The binder covered a mostly helical surface of ClpS, the ATP-dependent Clp protease adaptor from Planctomycetaceae. Aliphatic and tyrosine side chains lay among charged ones there, beside a loop bearing a tyrosine and an arginine. All structures and binding outcomes described here were computed, and none was measured.

Target sequence: MIATPDVSEPEAQVRPKHRAEPSKTKPKKQPQYAVIVLNDDLHTYDYVIEALCRVCGHSVVSAYQLAKEVDETGRAIVWTGTLELAELKRDQLRGFGPDTYARQPVEFPLGVVIEPLPA

Starting minibinder, 64 residues: MTLSEFTELVAKTKDKDVKEFGEHALTRMKEIQEEVEETGDEEKYERMFEFYVRLFLEMLKEKS

This is the structural model for those sequences.
Amino acid sequence: MIATPDVSEPEAQVRPKHRAEPSKTKPKKQPQYAVIVLNDDLHTYDYVIEALCRVCGHSVVSAYQLAKEVDETGRAIVWTGTLELAELKRDQLRGFGPDTYARQPVEFPLGVVIEPLPA
Amino acid sequence: MTLSEFTELVAKTKDKDVKEFGEHALTRMKEIQEEVEETGDEEKYERMFEFYVRLFLEMLKEKS
């Protein structure tokens, strides 16, 4: 014996019209920021490669190409993302420690700036 | 690995990016050798050579 189940809400409207809210706005796109390493002629390639691998998670190949770009052009974008994370990466790069690969240890921080990315 | 062995490995490497890094490393080791001749810091030479060999091998592995 099967009682006819009288469901008050038809299954066809499972989520009362997901489509009834098709105007759900996209998440606001946060402005993107670039973390940029600047050439200073004192920090070594070796130091820059290590810093980029450890702070920004670059592969050795990628870190070498970025270090070469810094040396050849004066700067390179090494990380992109939200401002708060960019500030963290900048601070981590600046605080990576002295460059002891250099002939004379370089005690001052790596030159790092943040710039908004163009739309 | 010795410097002679590393030099030969770099010479036979075909991947352009890995070879370029290896050549950079060899140039740096020559500079460091000149430095060590002035400072006597032979441990820096050994540490830097080990560093470059390790990175070169990692790059080879990444490209394989």

The binder presented its second and third helices to the target. From helix 2, Glu20, Arg28 and Glu38 formed salt bridges with target Lys68, Asp46 and Arg103, respectively, while Phe21 and His24 rested against target Tyr64 and Tyr45. Helix 3 ran from target Tyr101 past Asp46 to Val60 and Val61. Each design was built from the incumbent, the best sequence up to that point, and compared with it.

For D17I+R28F, predicted binding went down. On binder helix 2, Asp17 had only grazed target Gln65, whereas Arg28 had paired with target Asp46. Phenylalanine cannot form that salt bridge, a plausible cost. The complex could not be modelled with confidence, however, so the new contacts were unknown and neither swap could be singled out.

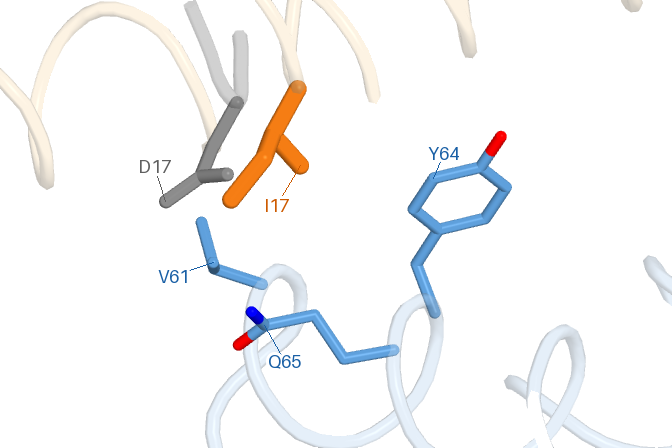
D17I is shown with target Val61, Tyr64 and Gln65; in the close-ups, the old side chain is gray, the new one orange and the target's residues blue. Dashes in these pictures mark polar contacts in a single prediction; some don't hold up in repeat predictions, and the text doesn't count them.

E20N+R47W made predicted binding weaker, with no reliable placement of the binder. Asparagine lacked the charge with which binder Glu20 had engaged target Lys68. Arg47, on helix 3, had held no stable target contact, so any effect of tryptophan there could not be traced to a lost interaction.

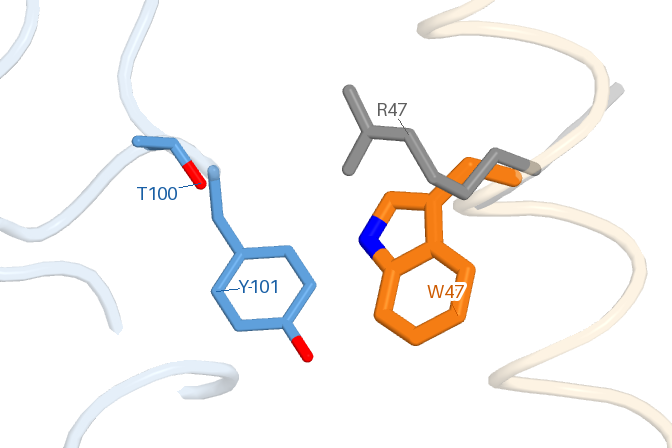
R47W is shown with target Thr100 and Tyr101, the variant overlaid on the earlier design's pose.

Per the model, E38Q+L55K+E58M lowered affinity for the target. Binder Glu38 lost the charge that had paired with target Arg103. On helix 3, Leu55 had rested on target Val60, which Glu58 had only brushed. Lysine beside this nonpolar surface may have been costly, since burying a charge means stripping away its water, but no dependable structure emerged to confirm this.

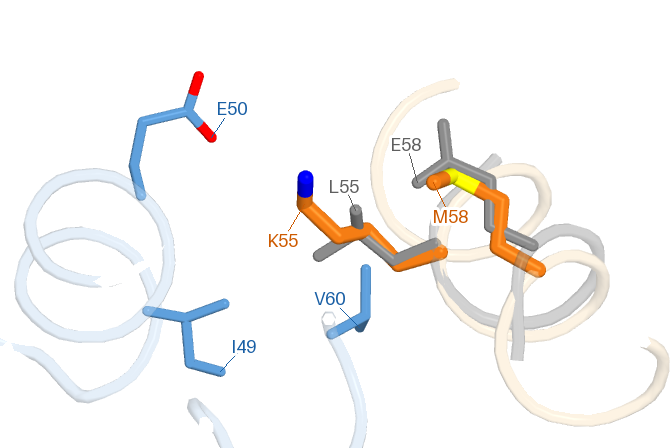
L55K and E58M are shown with target Ile49, Glu50 and Val60.

R28I+R47Y+L55I rendered the binder less potent in prediction, and its position became uncertain. The swap at binder position 28 again removed the partner of target Asp46, while tyrosine replaced the unengaged Arg47. Isoleucine kept position 55 hydrophobic, but it branches closer to the backbone than leucine and may have fitted target Val60 differently.

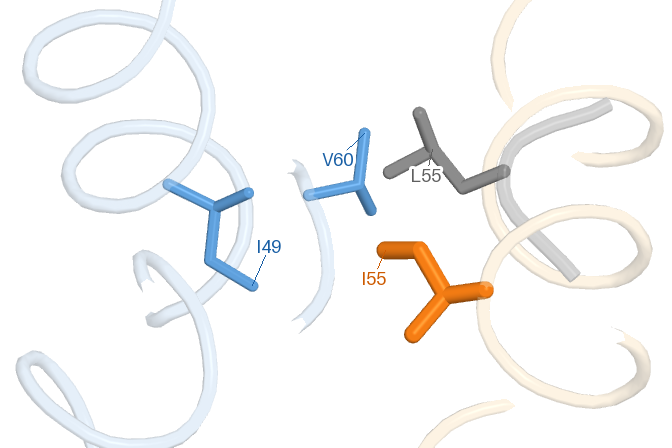
L55I is shown with target Ile49 and Val60.

Once E58Y+E62D was made, the modelled interaction was undermined. Near the end of binder helix 3, Glu58 had lightly touched target Val60 and Glu62 had lain against Val61. Aspartate kept the charge with one methylene fewer, possibly too short for that packing, and tyrosine added bulk a turn away. No trustworthy complex was obtained to separate these effects.

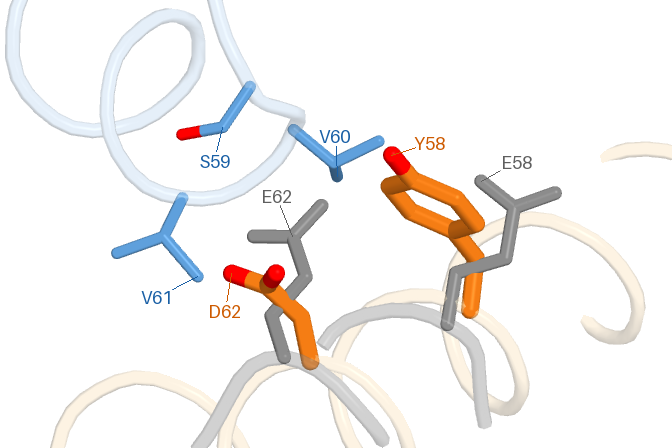
E62D and E58Y are shown with target Ser59, Val60 and Val61.

R28L+E35Y was a predicted loss for binding, with the bound arrangement unresolved. Leucine could not reproduce the salt bridge from binder Arg28 to target Asp46. Binder Glu35 had lain along target Arg103, and although tyrosine can stack on arginine, the swap removed a complementary charge.

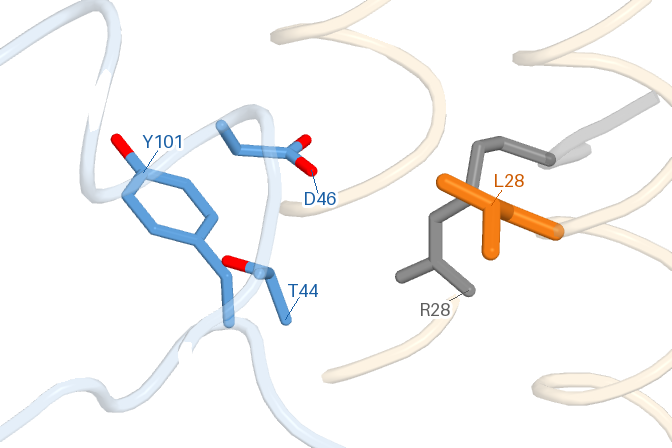
R28L is shown with target Thr44, Asp46 and Tyr101.

With F21Q+E38W, computed binding fell, and the binder could not be placed reliably. Glutamine replaced the ring that binder Phe21 had set against target Tyr64, and tryptophan replaced the acid that had bridged to target Arg103. Either the lost aromatic packing or the lost ion pair could have been responsible.

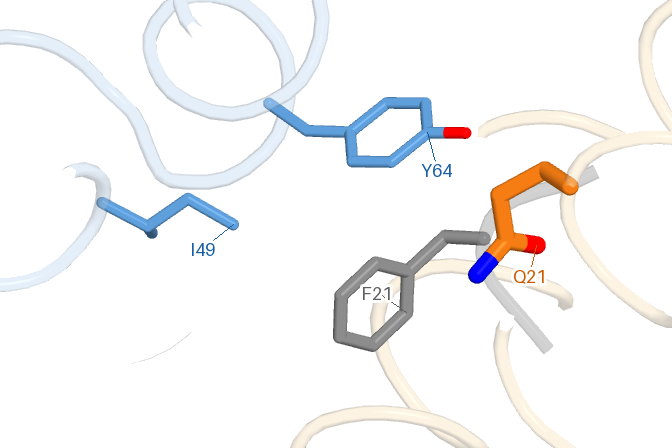
F21Q is shown with target Ile49 and Tyr64.

F21K+R28M+L55R weakened predicted binding. Charged side chains replaced binder Phe21 and Leu55, which had covered target Tyr64 and Val60, while neutral methionine replaced the partner of target Asp46. The chemistry thus appeared mismatched at each site, although the model offered no credible complex to inspect.

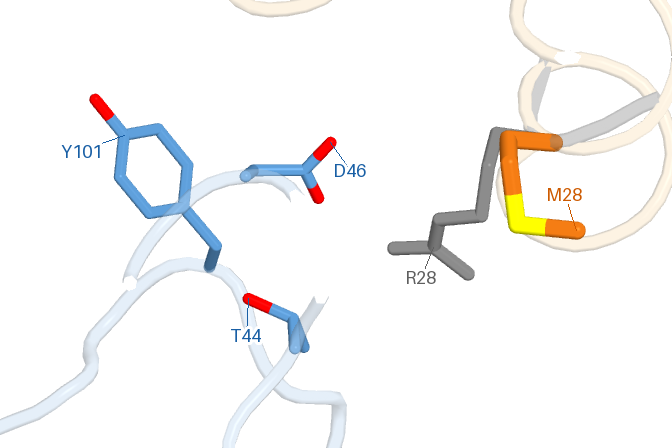
R28M is shown with target Thr44, Asp46 and Tyr101, the variant superposed on the earlier design's pose.

According to the model, M48S+F51V+K63Y reduced affinity and left the binding mode uncertain. Met48 and Phe51, on binder helix 3, had both pressed against target Asp46 and Tyr101, and shrinking them together may have left that area poorly covered. Binder Lys63 had been only marginally in contact with target Val61.

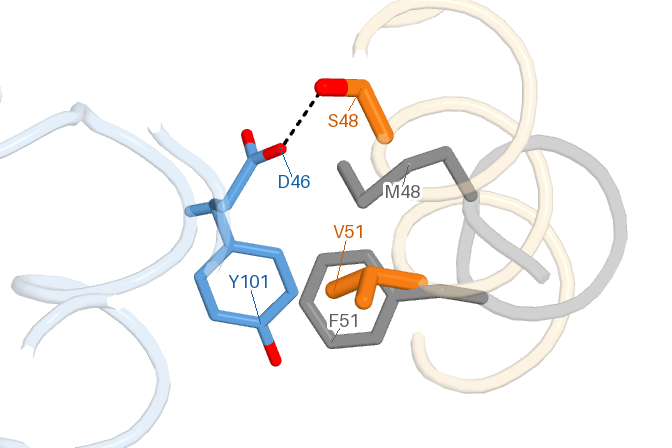
F51V and M48S are shown with target Asp46 and Tyr101.

E20F+F51L left the binder with lower predicted potency and no well-defined position. Phenylalanine at binder position 20 could not pair with target Lys68. Leucine at 51 changed the packing against target Asp46 and Tyr101 without offering either a hydrogen bond. The starting sequence remained the incumbent.

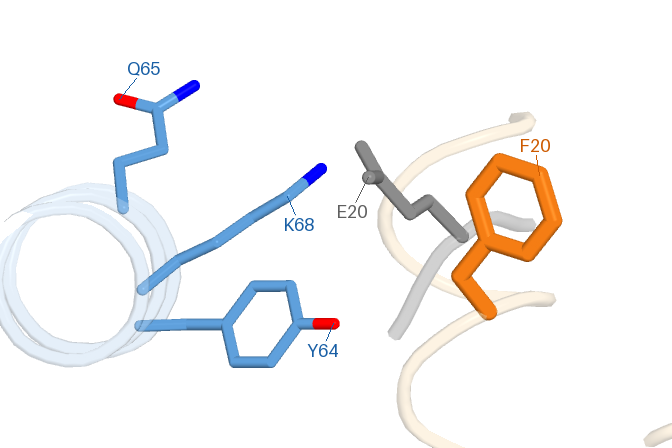
E20F is shown with target Tyr64, Gln65 and Lys68.

Once H24R+L55F was introduced, the predicted interaction was greatly strengthened. Binder Arg24 lay against target Tyr45, as histidine had. Phe55 kept the contact that leucine had made with target Val60 and also reached Ile49, and binder Glu20 gained a hydrogen bond to target Tyr64. Broader nonpolar coverage by the ring was a plausible explanation, though the swaps were not tested separately. Both were carried forward in the new incumbent.

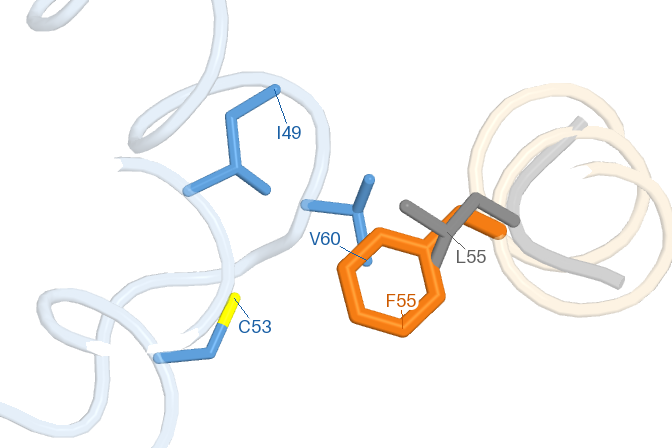
L55F is shown with target Ile49, Cys53 and Val60.

E20D+I32V+E58Q amounted to a large predicted gain for binding. Binder Asp20, like the glutamate before it, packed against and hydrogen-bonded to target Tyr64 while pairing with Lys68. Gln58 stayed on target Val60, and position 32 had no persistent target contact before or after. Binder Glu62 exchanged a hydrogen bond to target Ser59 for one to the Val60 backbone and packed against both residues. These modest changes did not readily explain so large a gain. The design became the incumbent with all three swaps.

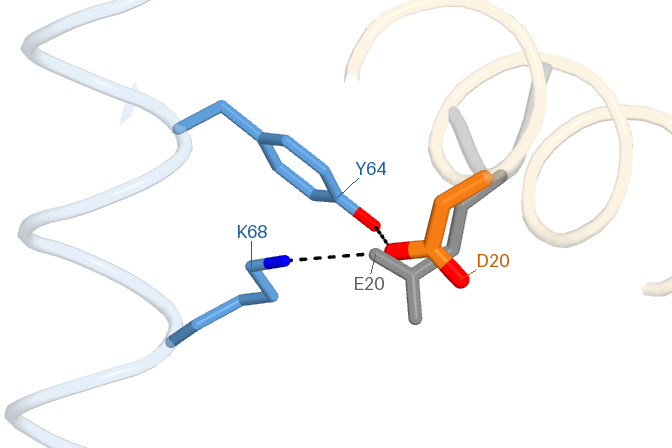
E20D is shown with target Tyr64 and Lys68.

For F21V+E35W+K44D, predicted binding dropped sharply, and no reliable complex remained. In the incumbent, binder Phe21 had spanned target Ile49 and Tyr64, and Glu35 had rested on target Arg103. Binder Lys44 had lain along target Tyr101 and hydrogen-bonded to the Ala102 backbone. Valine probably covered too little surface, tryptophan removed a charge suited to arginine, and aspartate had neither the reach nor the donor group of lysine.

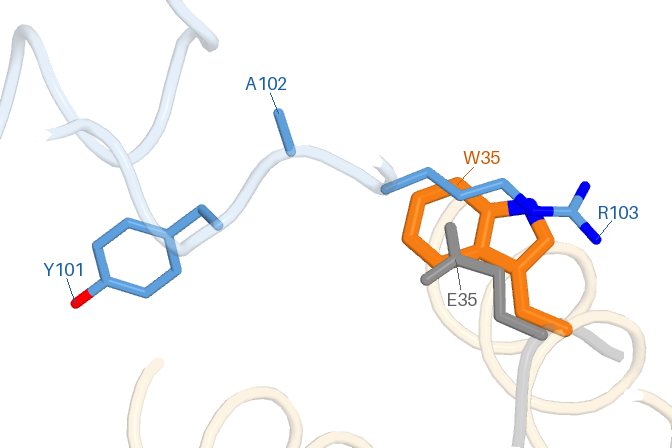
E35W is shown with target Tyr101, Ala102 and Arg103.

R24K+Y52D made predicted binding much weaker. Binder Arg24 had by then been touching target Tyr45 and hydrogen-bonding to Tyr64, whereas lysine only packed against Tyr64. Binder Tyr52 had contacted and hydrogen-bonded to target Asp46, and aspartate instead placed a like charge close to it, a likely source of repulsion. Binder Arg28 gave up a hydrogen bond to the target Tyr101 backbone for a salt bridge with Asp46, and Phe51 lost contact with Asp46. Other gains, including a salt bridge from binder Asp17 to target Lys68, evidently did not compensate.

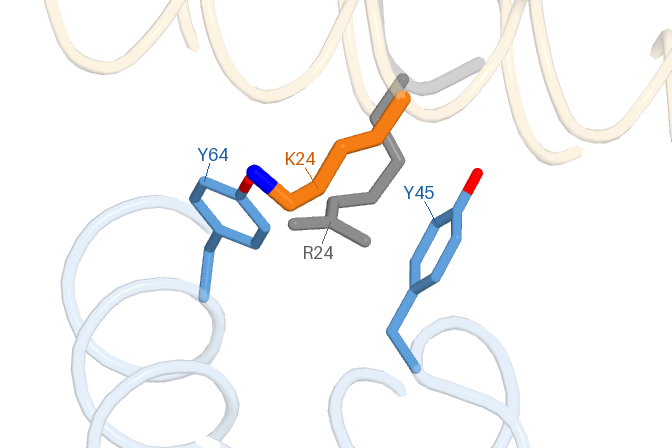
R24K is shown with target Tyr45 and Tyr64.

Per the model, F51T+Y52N boosted affinity for the target. Binder Thr51 replaced the packing of phenylalanine against target Asp46 and Tyr101 with a hydrogen bond to Tyr101. Asn52 kept the hydrogen bond to Asp46 without the tyrosine's packing. Binder Arg54 gained a salt bridge to target Glu50, which Phe55 now also touched. Smaller polar side chains may have let helix 3 settle better on this acidic stretch. Unlike the valine and leucine tried at 51 or the aspartate at 52, both new residues could donate hydrogen bonds. The pair was retained in the incumbent.

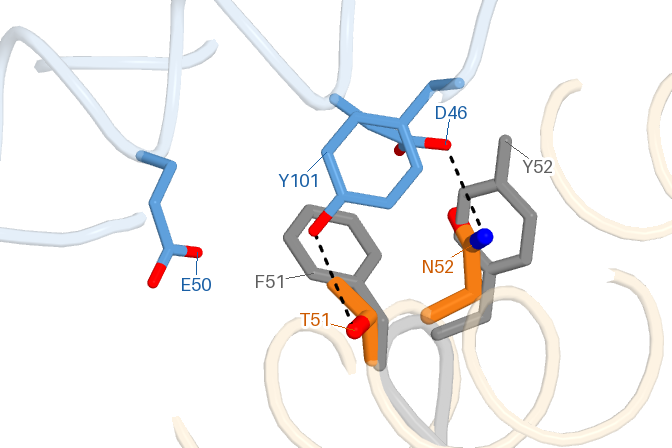
F51T and Y52N are shown with target Asp46, Glu50 and Tyr101.

D17H+F21W rendered the binder far less potent in prediction, and the complex was no longer well defined. Binder Asp17 had been hydrogen-bonded to target Gln65, with Phe21 seated against target Ile49 and Tyr64. Tryptophan preserved aromatic character but may have been too large for that space, and histidine may have disturbed the hydrogen bond.

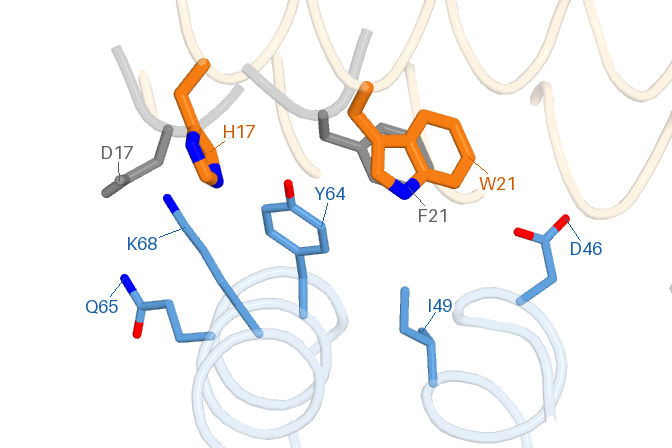
F21W and D17H are shown with target Asp46, Ile49, Tyr64, Gln65 and Lys68.

Once D20L+R28M+K44V was made, the modelled interaction was severely undermined. Binder Leu20 only skimmed target Tyr64 and Lys68, losing aspartate's hydrogen bond and salt bridge. Met28 had no lasting contact where arginine had bonded to the target Tyr101 backbone. Val44 merely grazed Tyr101 and lacked lysine's bond to the Ala102 backbone. Binder Arg24 and Glu38 also lost their polar links to target Tyr64 and Arg103. New packing by binder Thr51 against target Asp46 and Tyr101 apparently could not offset these losses.

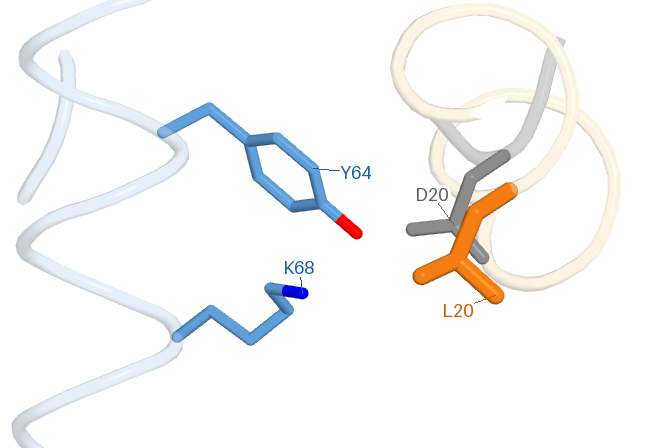
D20L is shown with target Tyr64 and Lys68.

The best design overall carried E20D+H24R+I32V+F51T+Y52N+L55F+E58Q. It was predicted to bind far better than the starting sequence, and its interface was modelled with confidence.

Final sequence: MTLSEFTELVAKTKDKDVKDFGERALTRMKEVQEEVEETGDEEKYERMFETNVRFFLQMLKEKS

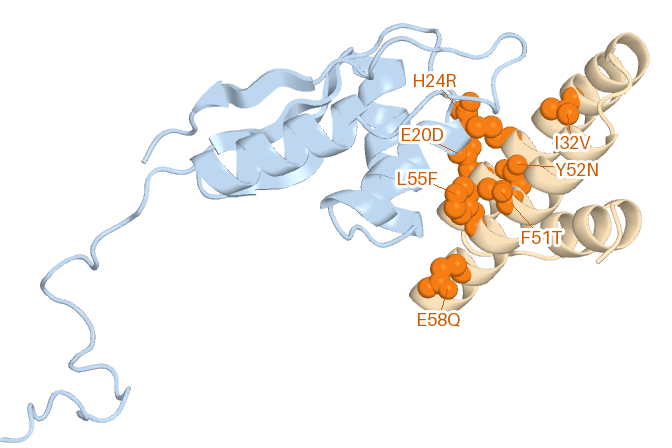
The whole final complex is shown with the target in pale blue, the binder in pale orange and the side chains that differ from the start as orange spheres.

Because swaps were always combined, preferences at single positions remained inferences. The predictions favored a nonpolar center, with phenylalanine at binder position 21 against target Ile49 and Tyr64, and another at 55 spanning Ile49 and Val60. Binder Met59 extended this packing over target Val60, Val61 and Tyr64, and Met48 covered Tyr101.

Around that center, the predictions favored matched polar groups. On binder helix 2, these were aspartate at 17 for target Gln65, an acid at 20 for Tyr64 and Lys68, arginine at 24 for Tyr45 and Tyr64, arginine at 28 for the Tyr101 backbone, and glutamates at 35 and 38 for Arg103. On helix 3, they were lysine at 44 for the target Ala102 backbone, arginine at 47 for Thr100, small neutral donors at 51 and 52 for Tyr101 and Asp46, arginine at 54 for Glu50, and glutamate at 62 for the Val60 and Val61 backbone.

The predictions disfavored designs that replaced binder Phe21, put a positive charge at 55, or set an acid at 52 beside target Asp46. They also disfavored every design that placed a hydrophobic or aromatic side chain at binder position 20, 28, 35, 38 or 44, where the target appeared to call for charge pairing or hydrogen bonds.